The target was a thioesterase from Ponticaulis, or possibly one domain of it: MADNDILSFEMILTALREEAADCFTDPVLVTIDFSKIADVDPKGGEAKVQRLKSSRRVAFLKAELYQEDALIFSAKAVFKARAGLE

The starting nanobody, numbered sequentially along its chain: QVQLQESGGGLVQAGGSLRLSCAASGSTDGITIMGWYRQAPGKQREFVAISWDGLLIYAGSVKGRFTISRDNAKNTVYLQMNSLEPEDTAVYYCNVLRPGEVYWGQGTQVTVSA

Predicted complex (target, then binder):
């Protein structure tokens, strides 16, 4: 259901942004690819984030959303520190 | 209790542009996501674009051609669709998330002819 999709987006995006903020200040999302695994209500599920590659200016992150230990939604994202060259 | 009013759909030739609008009314405080999904005949409803916490996020198939924007004073989200292709033909749905509450518009038809 599309309702489950938007809830899963919010959970995944929140977890990704929190992890990116641990990598550097003021992260800006550059790209994200979502993969829907199952059409399941994500409420009460767990988002787990893994740093695939990170530096002071760029982070490559993977988020996986689990419901009752089953993977239901995932994403890979790239964040950058906001360019402050001005 | 959020009501969504979509507008701007229609028939357009390939390469053309359309601008969709969706105005939210009612209990609009606390809205976190405003966005657009679409559903082509025989396919599942799919993500097009969302605005979340000041971030603008697009499906890969529309990136560079579509632009989402949001006017918080009017509680309105827009989708500017440029360089339209026949594959963009679908019913486009406005979507709003408040914590624990998902709202959808009735949909507006976009048809792109070759």
């Amino acid at each position: 259901m599309a309702d489950n999709d938007i809830l899963s987006f919010e959970m995944i995006l929140t977890a990704l942004r929190e992890e990116a903020a641990d990598c550097f200040t003021d992260p800006v999302l550059v790209t994200i690819d979502f993969s829907k695994i199952a059409d399941v209500d994500p409420k009460g599920g767990e988002a787990k984030v893994q740093r695939l590659k990170s530096s002071r200016r760029v982070a490559f992150l993977k988020a996986e959303l689990y419901q009752e230990d089953a993977l239901i939604f995932s994403a890979k994202a790239v964040f950058k520190a906001r360019a402050g060259l001005e | 209790q959020v009501q969504l009013q979509e507008s701007g759909g229609g028939l357009v030739q390939a390469g053309g542009s359309l601008r969709l609008s969706c105005a939210a009314s009612g209990s609009t405080d606390g809205i976190t996501i405003m966005g657009w999904y679409r559903q082509a005949p025989g396919k599942q409803r799919e993500f097009v674009a969302i605005s979340w916490d000041g971030l603008l996020i697009y499906a890969g198939s529309v990136k560079g051609r579509f632009t989402i924007s949001r006017d918080n004073a009017k509680n309105t989200v827009y989708l500017q669709m440029n360089s339209l292709e026949p594959e963009d033909t679908a019913v486009y749905y406005c979507n709003v998330l408040r914590p624990g509450e998902v709202y959808w518009g009735q949909g507006t038809q976009v048809t792109v002819s070759a």

None of these binders was made or assayed, so every structure and every effect on binding is a prediction.

The first step put phenylalanine in place of Trp52 in the binder's CDR2 and lysine in place of Gly100 in CDR3. The pair scored far above the starting design and became the incumbent. The starting nanobody could not be placed reliably on the target, but now Phe52 lay against the target's Glu10, Leu13 and Thr14, on a helical stretch near the N terminus. Lys100 only grazed the target's Lys43. The contacts pointed toward the ring, though neither mutation was tried alone.

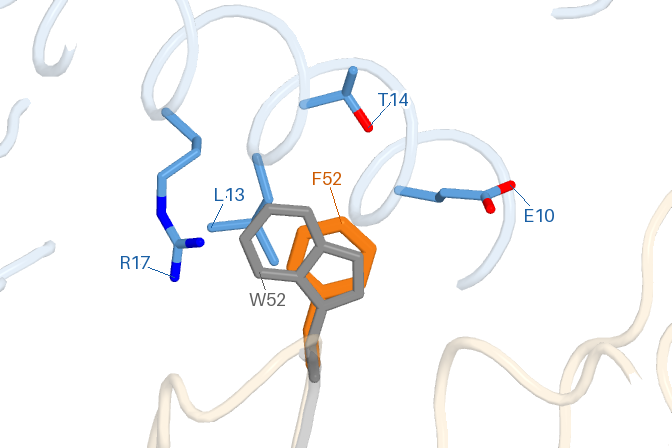
Phenylalanine in place of Trp52 beside the target's Glu10, Leu13, Thr14 and Arg17, with the old side chain gray, the new one orange and target residues blue. Only one of the repeated predictions is pictured each time, with dashes for its possible hydrogen bonds; the discussion ignores those that don't recur across predictions.

Leucine in place of Phe52 scored far below the incumbent. The packing against the target's Glu10, Leu13 and Thr14 gave way to a complex with no dependable orientation. Both side chains are hydrophobic, so the site probably needed the breadth and flatness of the ring as well.

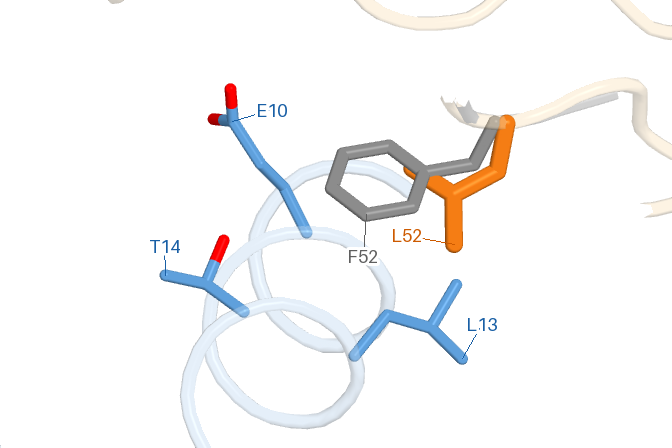
Leucine in place of Phe52, laid onto the earlier design's pose near the target's Glu10, Leu13 and Thr14.

Next came isoleucine in place of Phe52, with asparagine in place of Leu97 in CDR3, and this variant fell far below the incumbent. Its binding mode was unresolved. Leu97 had covered the target's Ile6, Leu7 and Glu10, a largely nonpolar surface unlikely to suit a small amide. Either mutation could have been responsible.

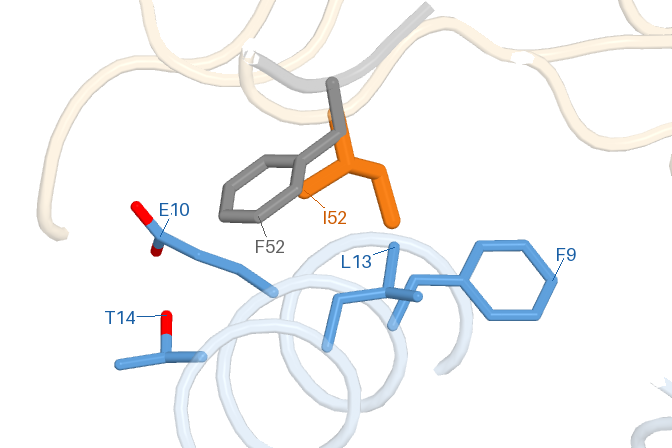
Isoleucine in place of Phe52, laid onto the earlier design's pose near the target's Phe9, Glu10, Leu13 and Thr14.

Serine in place of Asp53 and glutamate in place of Leu55, both in CDR2, scored below the incumbent. Asp53 had held the target's Arg17 through a salt bridge and a backbone hydrogen bond, whereas serine hardly reached it. Glu55 took over the salt bridge and kept leucine's contact with the target's Leu29, which the binder's Ile57 now also met. Moving the charge may have been a poor trade because it put a carboxylate beside a hydrophobic side chain.

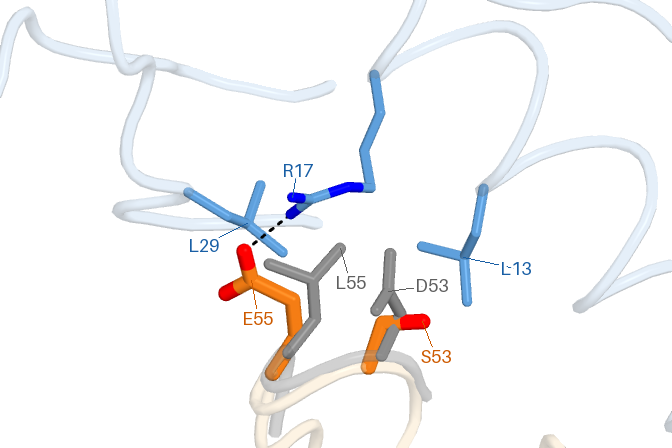
Glutamate in place of Leu55 and serine in place of Asp53, with the target's Leu13, Arg17 and Leu29.

Tyrosine in place of Leu55 scored above the incumbent and replaced it. Leucine had rested on the target's Arg17 and Leu29. Tyrosine kept both, reached Phe79 and hydrogen-bonded to the backbone of Pro27. Around it, the binder's Phe52 and Asp53 settled against Arg17 and Ile57 against Leu29, although Asp53 lost its backbone hydrogen bond. The larger ring seemed to span the helix and the neighboring strands better.

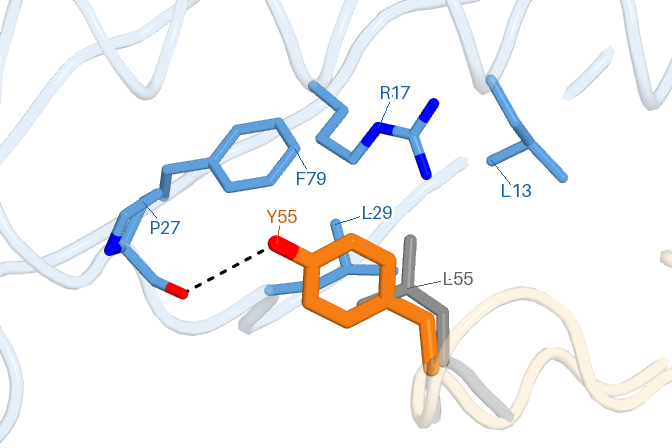
Tyrosine in place of Leu55, with the target's Leu13, Arg17, Pro27, Leu29 and Phe79.

With phenylalanine in place of Asn95 in CDR3, the design scored above the incumbent and was carried forward. Old and new side chains both touched the target's Ile6, while the binder's Phe52 lost contact with Glu10 and its Val102 with Leu7. The gain therefore came without new partners. Presumably a large nonpolar ring covered an isoleucine better than a polar amide did.

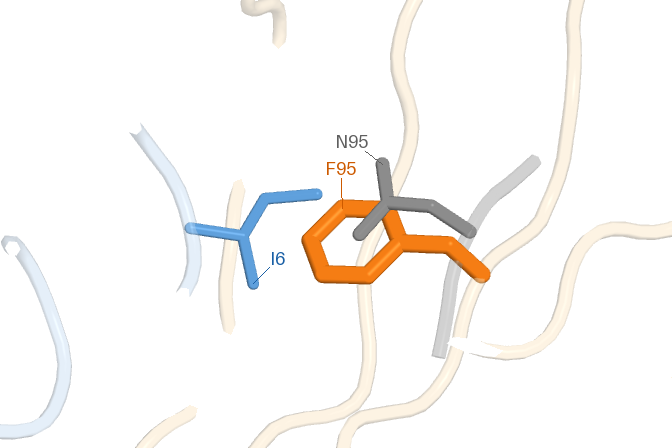
Phenylalanine in place of Asn95, beside the target's Ile6.

The next step combined isoleucine in place of Thr32 in CDR1, valine in place of Ile57 and proline in place of Phe95. It scored below the incumbent. Position 32 still just brushed the target's Glu10. The shorter Val57 kept Ile32 of the target and found Phe34, but gave up Leu13 and Leu29. Pro95 stayed on Ile6, joined by the binder's Ile33. Meanwhile Leu97 left Leu7, Tyr55 lost its hydrogen bond, and so did the Lys100 backbone, which by then had one to Lys43. Smaller side chains at 57 and 95 may have loosened the fit, but the blame could not be divided.

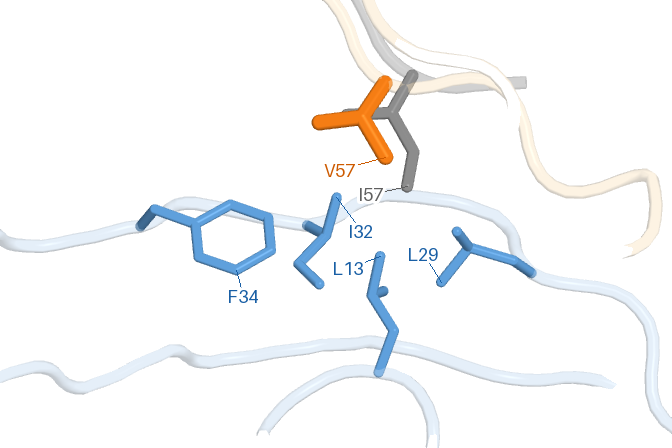
Valine in place of Ile57, with the target's Leu13, Leu29, Ile32 and Phe34.

Leucine in place of Ile33 in CDR1, phenylalanine in place of Tyr55 and glycine in place of Val102 together scored far below the incumbent. Leu33 remained on the target's Glu10. Phe55 lacked the hydroxyl for bonding to Pro27 and also lost Val28, which tyrosine had been touching. Glycine gave up valine's hold on Asp3 and Ile6, and the bond from Lys100 to Lys43 disappeared. New framework contacts, from Tyr37 to the target's Asp5 and Phe9 and from Arg45 to Ala2, did not compensate.

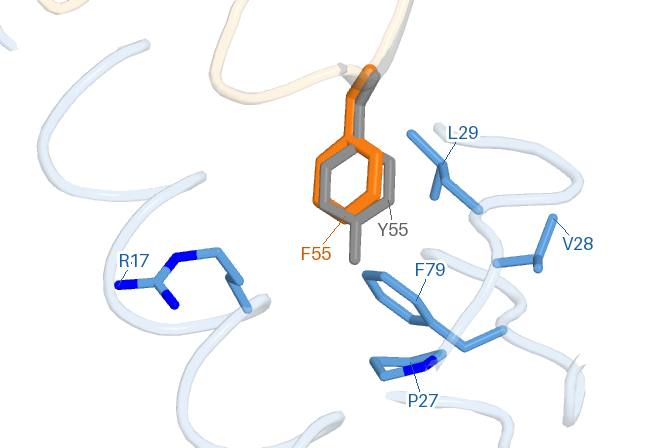
Phenylalanine in place of Tyr55, with the target's Arg17, Pro27, Val28, Leu29 and Phe79.

On its own, leucine in place of Ile33 scored about level with the incumbent and was not kept. Either isomer lay against the target's Glu10. This suggested that the previous drop had come from position 55, position 102 or both.

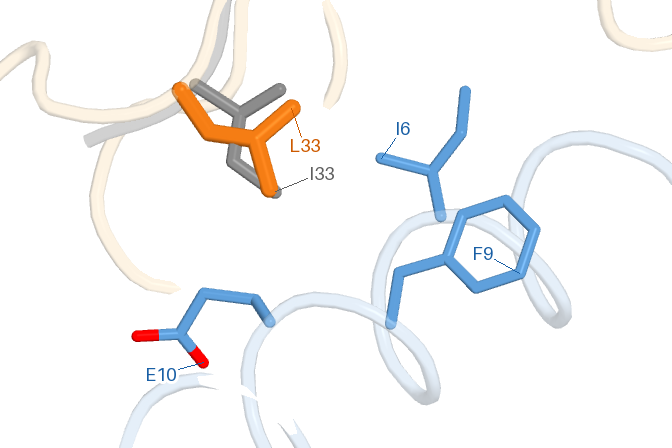
Leucine in place of Ile33, with the target's Ile6, Phe9 and Glu10.

A CDR2 variant with valine in place of Phe52, glutamate in place of Asp53 and arginine in place of Tyr55 landed far below the incumbent. No trustworthy complex emerged. All the original residues had contacted the target's Arg17, Asp53 through a salt bridge. Glutamate preserved that charge, but both rings were gone, and an arginine so near Arg17 might have been repelled.

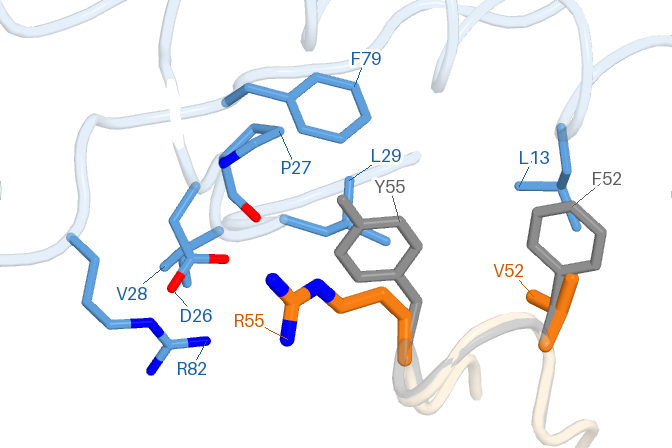
Arginine in place of Tyr55 and valine in place of Phe52, laid onto the earlier design's pose near the target's Leu13, Asp26, Pro27, Leu29, Phe79 and Arg82.

Serine in place of Asp29 in CDR1 scored much the same as the incumbent, which stayed. Neither side chain made lasting contact with the target, so removing the charge there seemed to matter little.

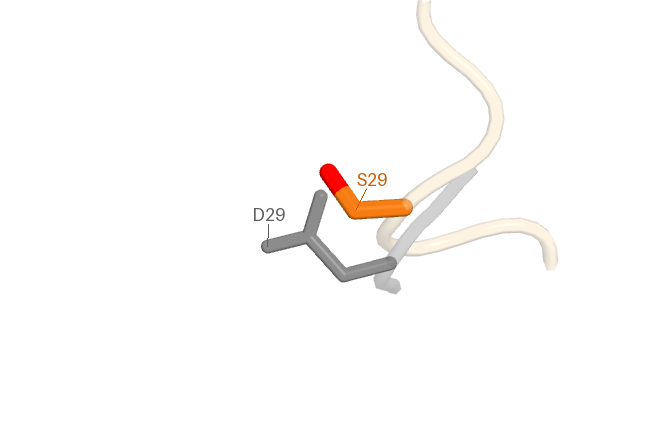
Serine in place of Asp29, with no target residue close enough to be drawn.

Valine in place of Thr32, paired with tyrosine in place of Val102, scored far below the incumbent, and the nanobody's placement became uncertain. Thr32 had been only marginally in touch with the target's Glu10, while Val102 had sat against Asp3 and Ile6. A tyrosine too bulky for that spot was one plausible cause, though the loss of the threonine hydroxyl could not be excluded.

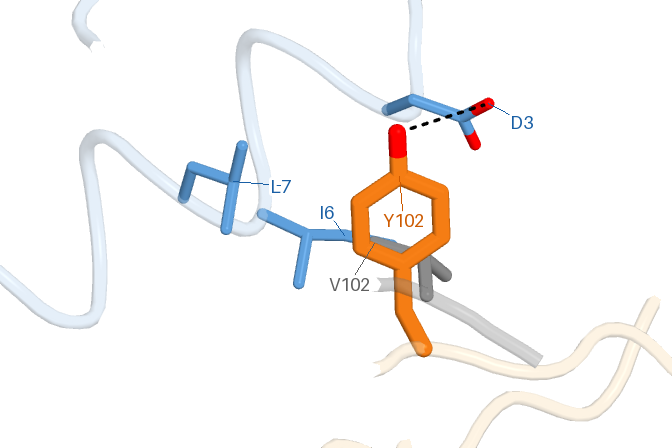
Tyrosine in place of Val102, with the target's Asp3, Ile6 and Leu7.

Asparagine in place of Phe52 put the design far below the incumbent. The amide still touched the target's Leu13 and made a hydrogen bond to Arg17, but the ring's packing against Thr14 and Arg17 was lost. A polar bond was apparently no substitute for broad coverage of the helix.

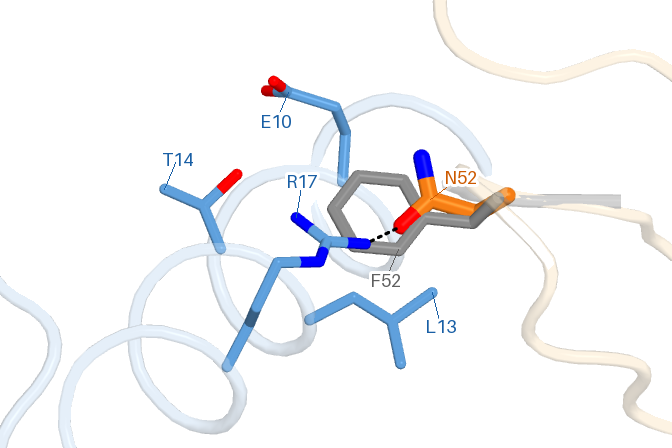
Asparagine in place of Phe52, with the target's Glu10, Leu13, Thr14 and Arg17.

Lysine in place of Leu97 scored below the incumbent. It retained leucine's contacts with the target's Ile6, Leu7 and Glu10 and added a salt bridge to Glu10, while Lys100 lost its backbone bond to Lys43. On paper this looked like a fair exchange. A flexible, charged side chain probably covered the nonpolar patch less well than leucine, and cost more to shield from water.

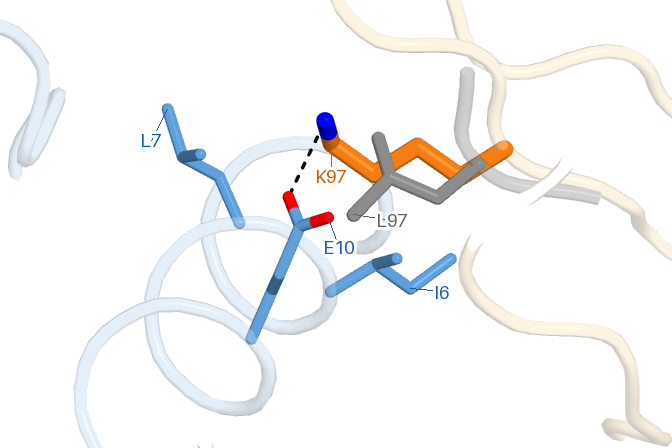
Lysine in place of Leu97, with the target's Ile6, Leu7 and Glu10.

Another step put threonine in place of Ile50 in CDR2 and leucine in place of Phe95, and scored far below the incumbent. Ile50 had rested on the target's Phe9 and Phe95 on Ile6, but the variant could not be positioned with any assurance. Both mutations trimmed hydrophobic bulk facing the helix, which may explain the result without singling out either.

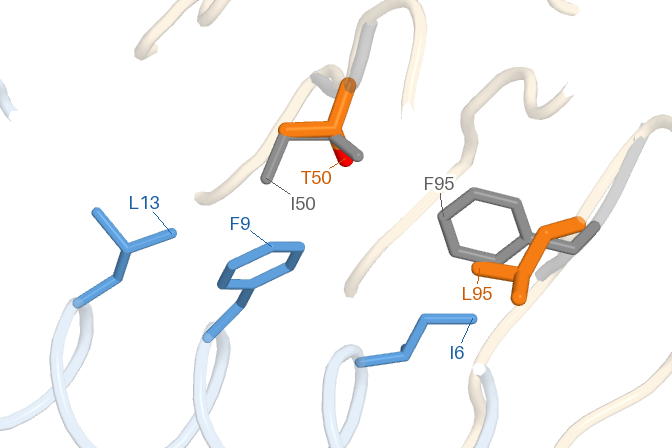
Threonine in place of Ile50 and leucine in place of Phe95, laid onto the earlier design's pose near the target's Ile6, Phe9 and Leu13.

Alanine in place of Thr32 with tryptophan in place of Tyr55 scored roughly even with the incumbent and did not displace it. Alanine, like threonine, skimmed the target's Glu10. Tryptophan kept Arg17, Leu29 and Phe79, and exchanged Val28 and the Pro27 hydrogen bond for Leu13. That bond was evidently dispensable here, perhaps because the wider ring made up for it.

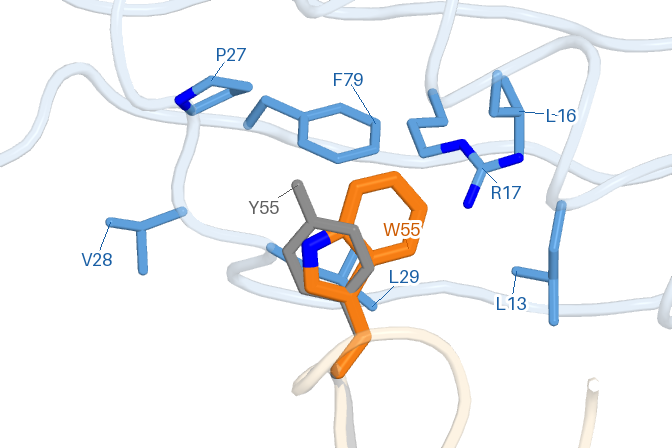
Tryptophan in place of Tyr55, with the target's Leu13, Arg17, Pro27, Val28, Leu29 and Phe79.

Leucine in place of Phe52 was then tried in the background containing Tyr55 and Phe95, and scored far below the incumbent. Without the ring across the target's Leu13, Thr14 and Arg17, the complex again had no well-defined arrangement. The gains elsewhere had not made Phe52 expendable.

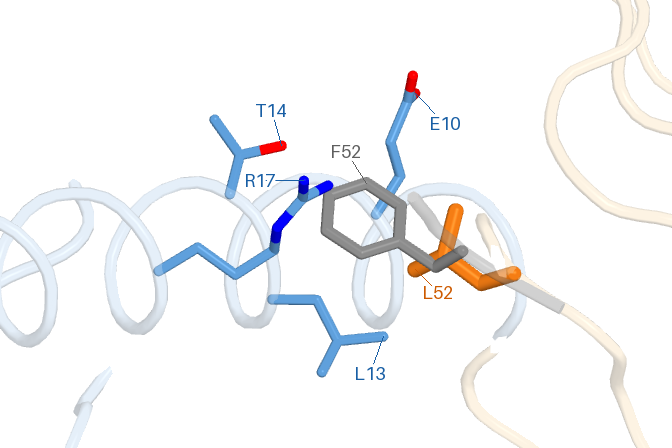
Leucine in place of Phe52, with the target's Glu10, Leu13, Thr14 and Arg17.

Leucine in place of Ile33, leucine in place of Ile50 and glutamine in place of Pro99 in CDR3 scored above the incumbent, and all three were kept. Leu33 now reached the target's Ile6 as well as Glu10, Leu50 stayed on Phe9, and position 99 remained clear of the target. Lys100 traded its backbone bond to Lys43 for packing against Leu7 and a salt bridge with Glu10. Removing the proline may have let the loop shift, but this was not tested separately. Since Leu33 alone had been neutral, the gain probably required at least one of the other mutations.

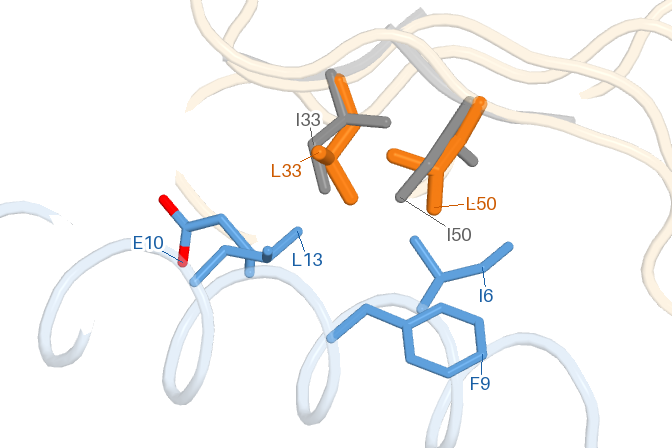
Leucine in place of Ile33 and of Ile50, with the target's Ile6, Phe9, Glu10 and Leu13.

Valine in place of Phe52 and arginine in place of Val102 scored far below the incumbent and left no credible binding mode. The mutations removed the ring from the target's Leu13, Thr14 and Arg17 and the compact side chain from Asp3 and Ile6. Arginine might have been expected to pair with Asp3, but given the earlier results at position 52, any such benefit could have been masked.

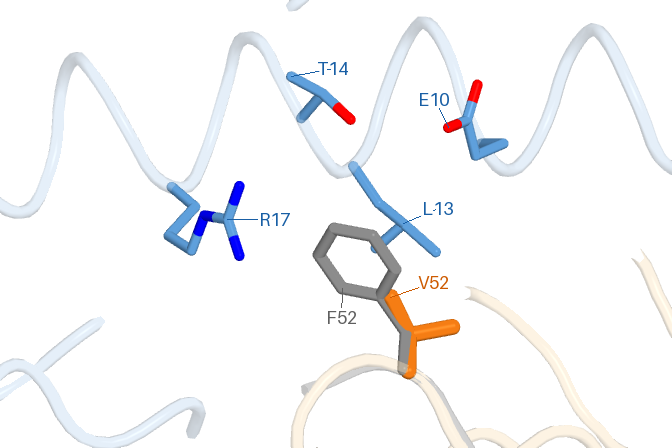
Valine in place of Phe52, laid onto the earlier design's pose near the target's Glu10, Leu13, Thr14 and Arg17.

The best design overall carried Leu33, Leu50, Phe52, Tyr55, Phe95, Gln99 and Lys100. It scored far above the starting nanobody, and its interface was predicted with confidence: QVQLQESGGGLVQAGGSLRLSCAASGSTDGITLMGWYRQAPGKQREFVALSFDGYLIYAGSVKGRFTISRDNAKNTVYLQMNSLEPEDTAVYYCFVLRQKEVYWGQGTQVTVSA

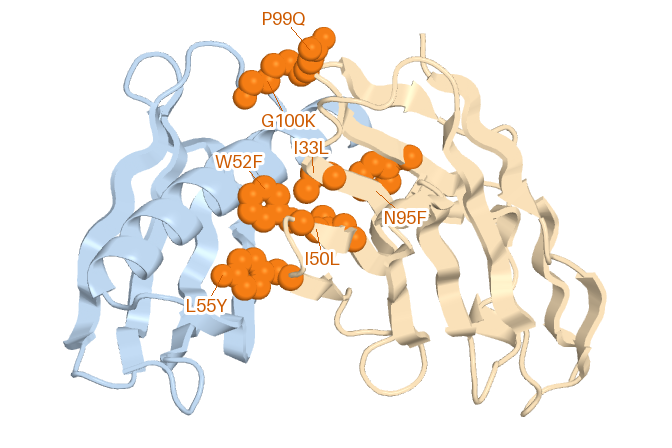
The whole final complex, with the target pale blue, the binder pale orange and the side chains that differ from the start shown as orange spheres.

The predictions favored a binder that covered the target's N-terminal helical face with hydrophobic side chains and reached onto the adjacent strands. The clearest requirement was phenylalanine at binder position 52, over the target's Leu13, Thr14 and Arg17. Position 55 suited a large aromatic, tyrosine or apparently tryptophan, extending to Leu29 and Phe79, with Ile57 alongside on the target's Leu13, Leu29 and Ile32. At the other end, the target's Ile6 was surrounded by the binder's Leu33, Phe95, Leu97 and Val102 and the framework's Tyr37 and Trp104, while Phe47 and Leu50 covered Phe9. Salt bridges accompanied this packing, from Asp53 to the target's Arg17 and from Lys100 to Glu10, where Thr32 added a hydrogen bond.

The predictions argued against a smaller aliphatic or polar residue at 52, and against giving up leucine at 97 for a salt bridge. Less firmly, because those mutations came in combinations, they disfavored charge at 55, loss of the acid at 53, smaller side chains at 50, 57 or 95, and either glycine or a bulky residue at 102. Across the run, a new polar contact was a poor reason to surrender well-fitted hydrophobic packing.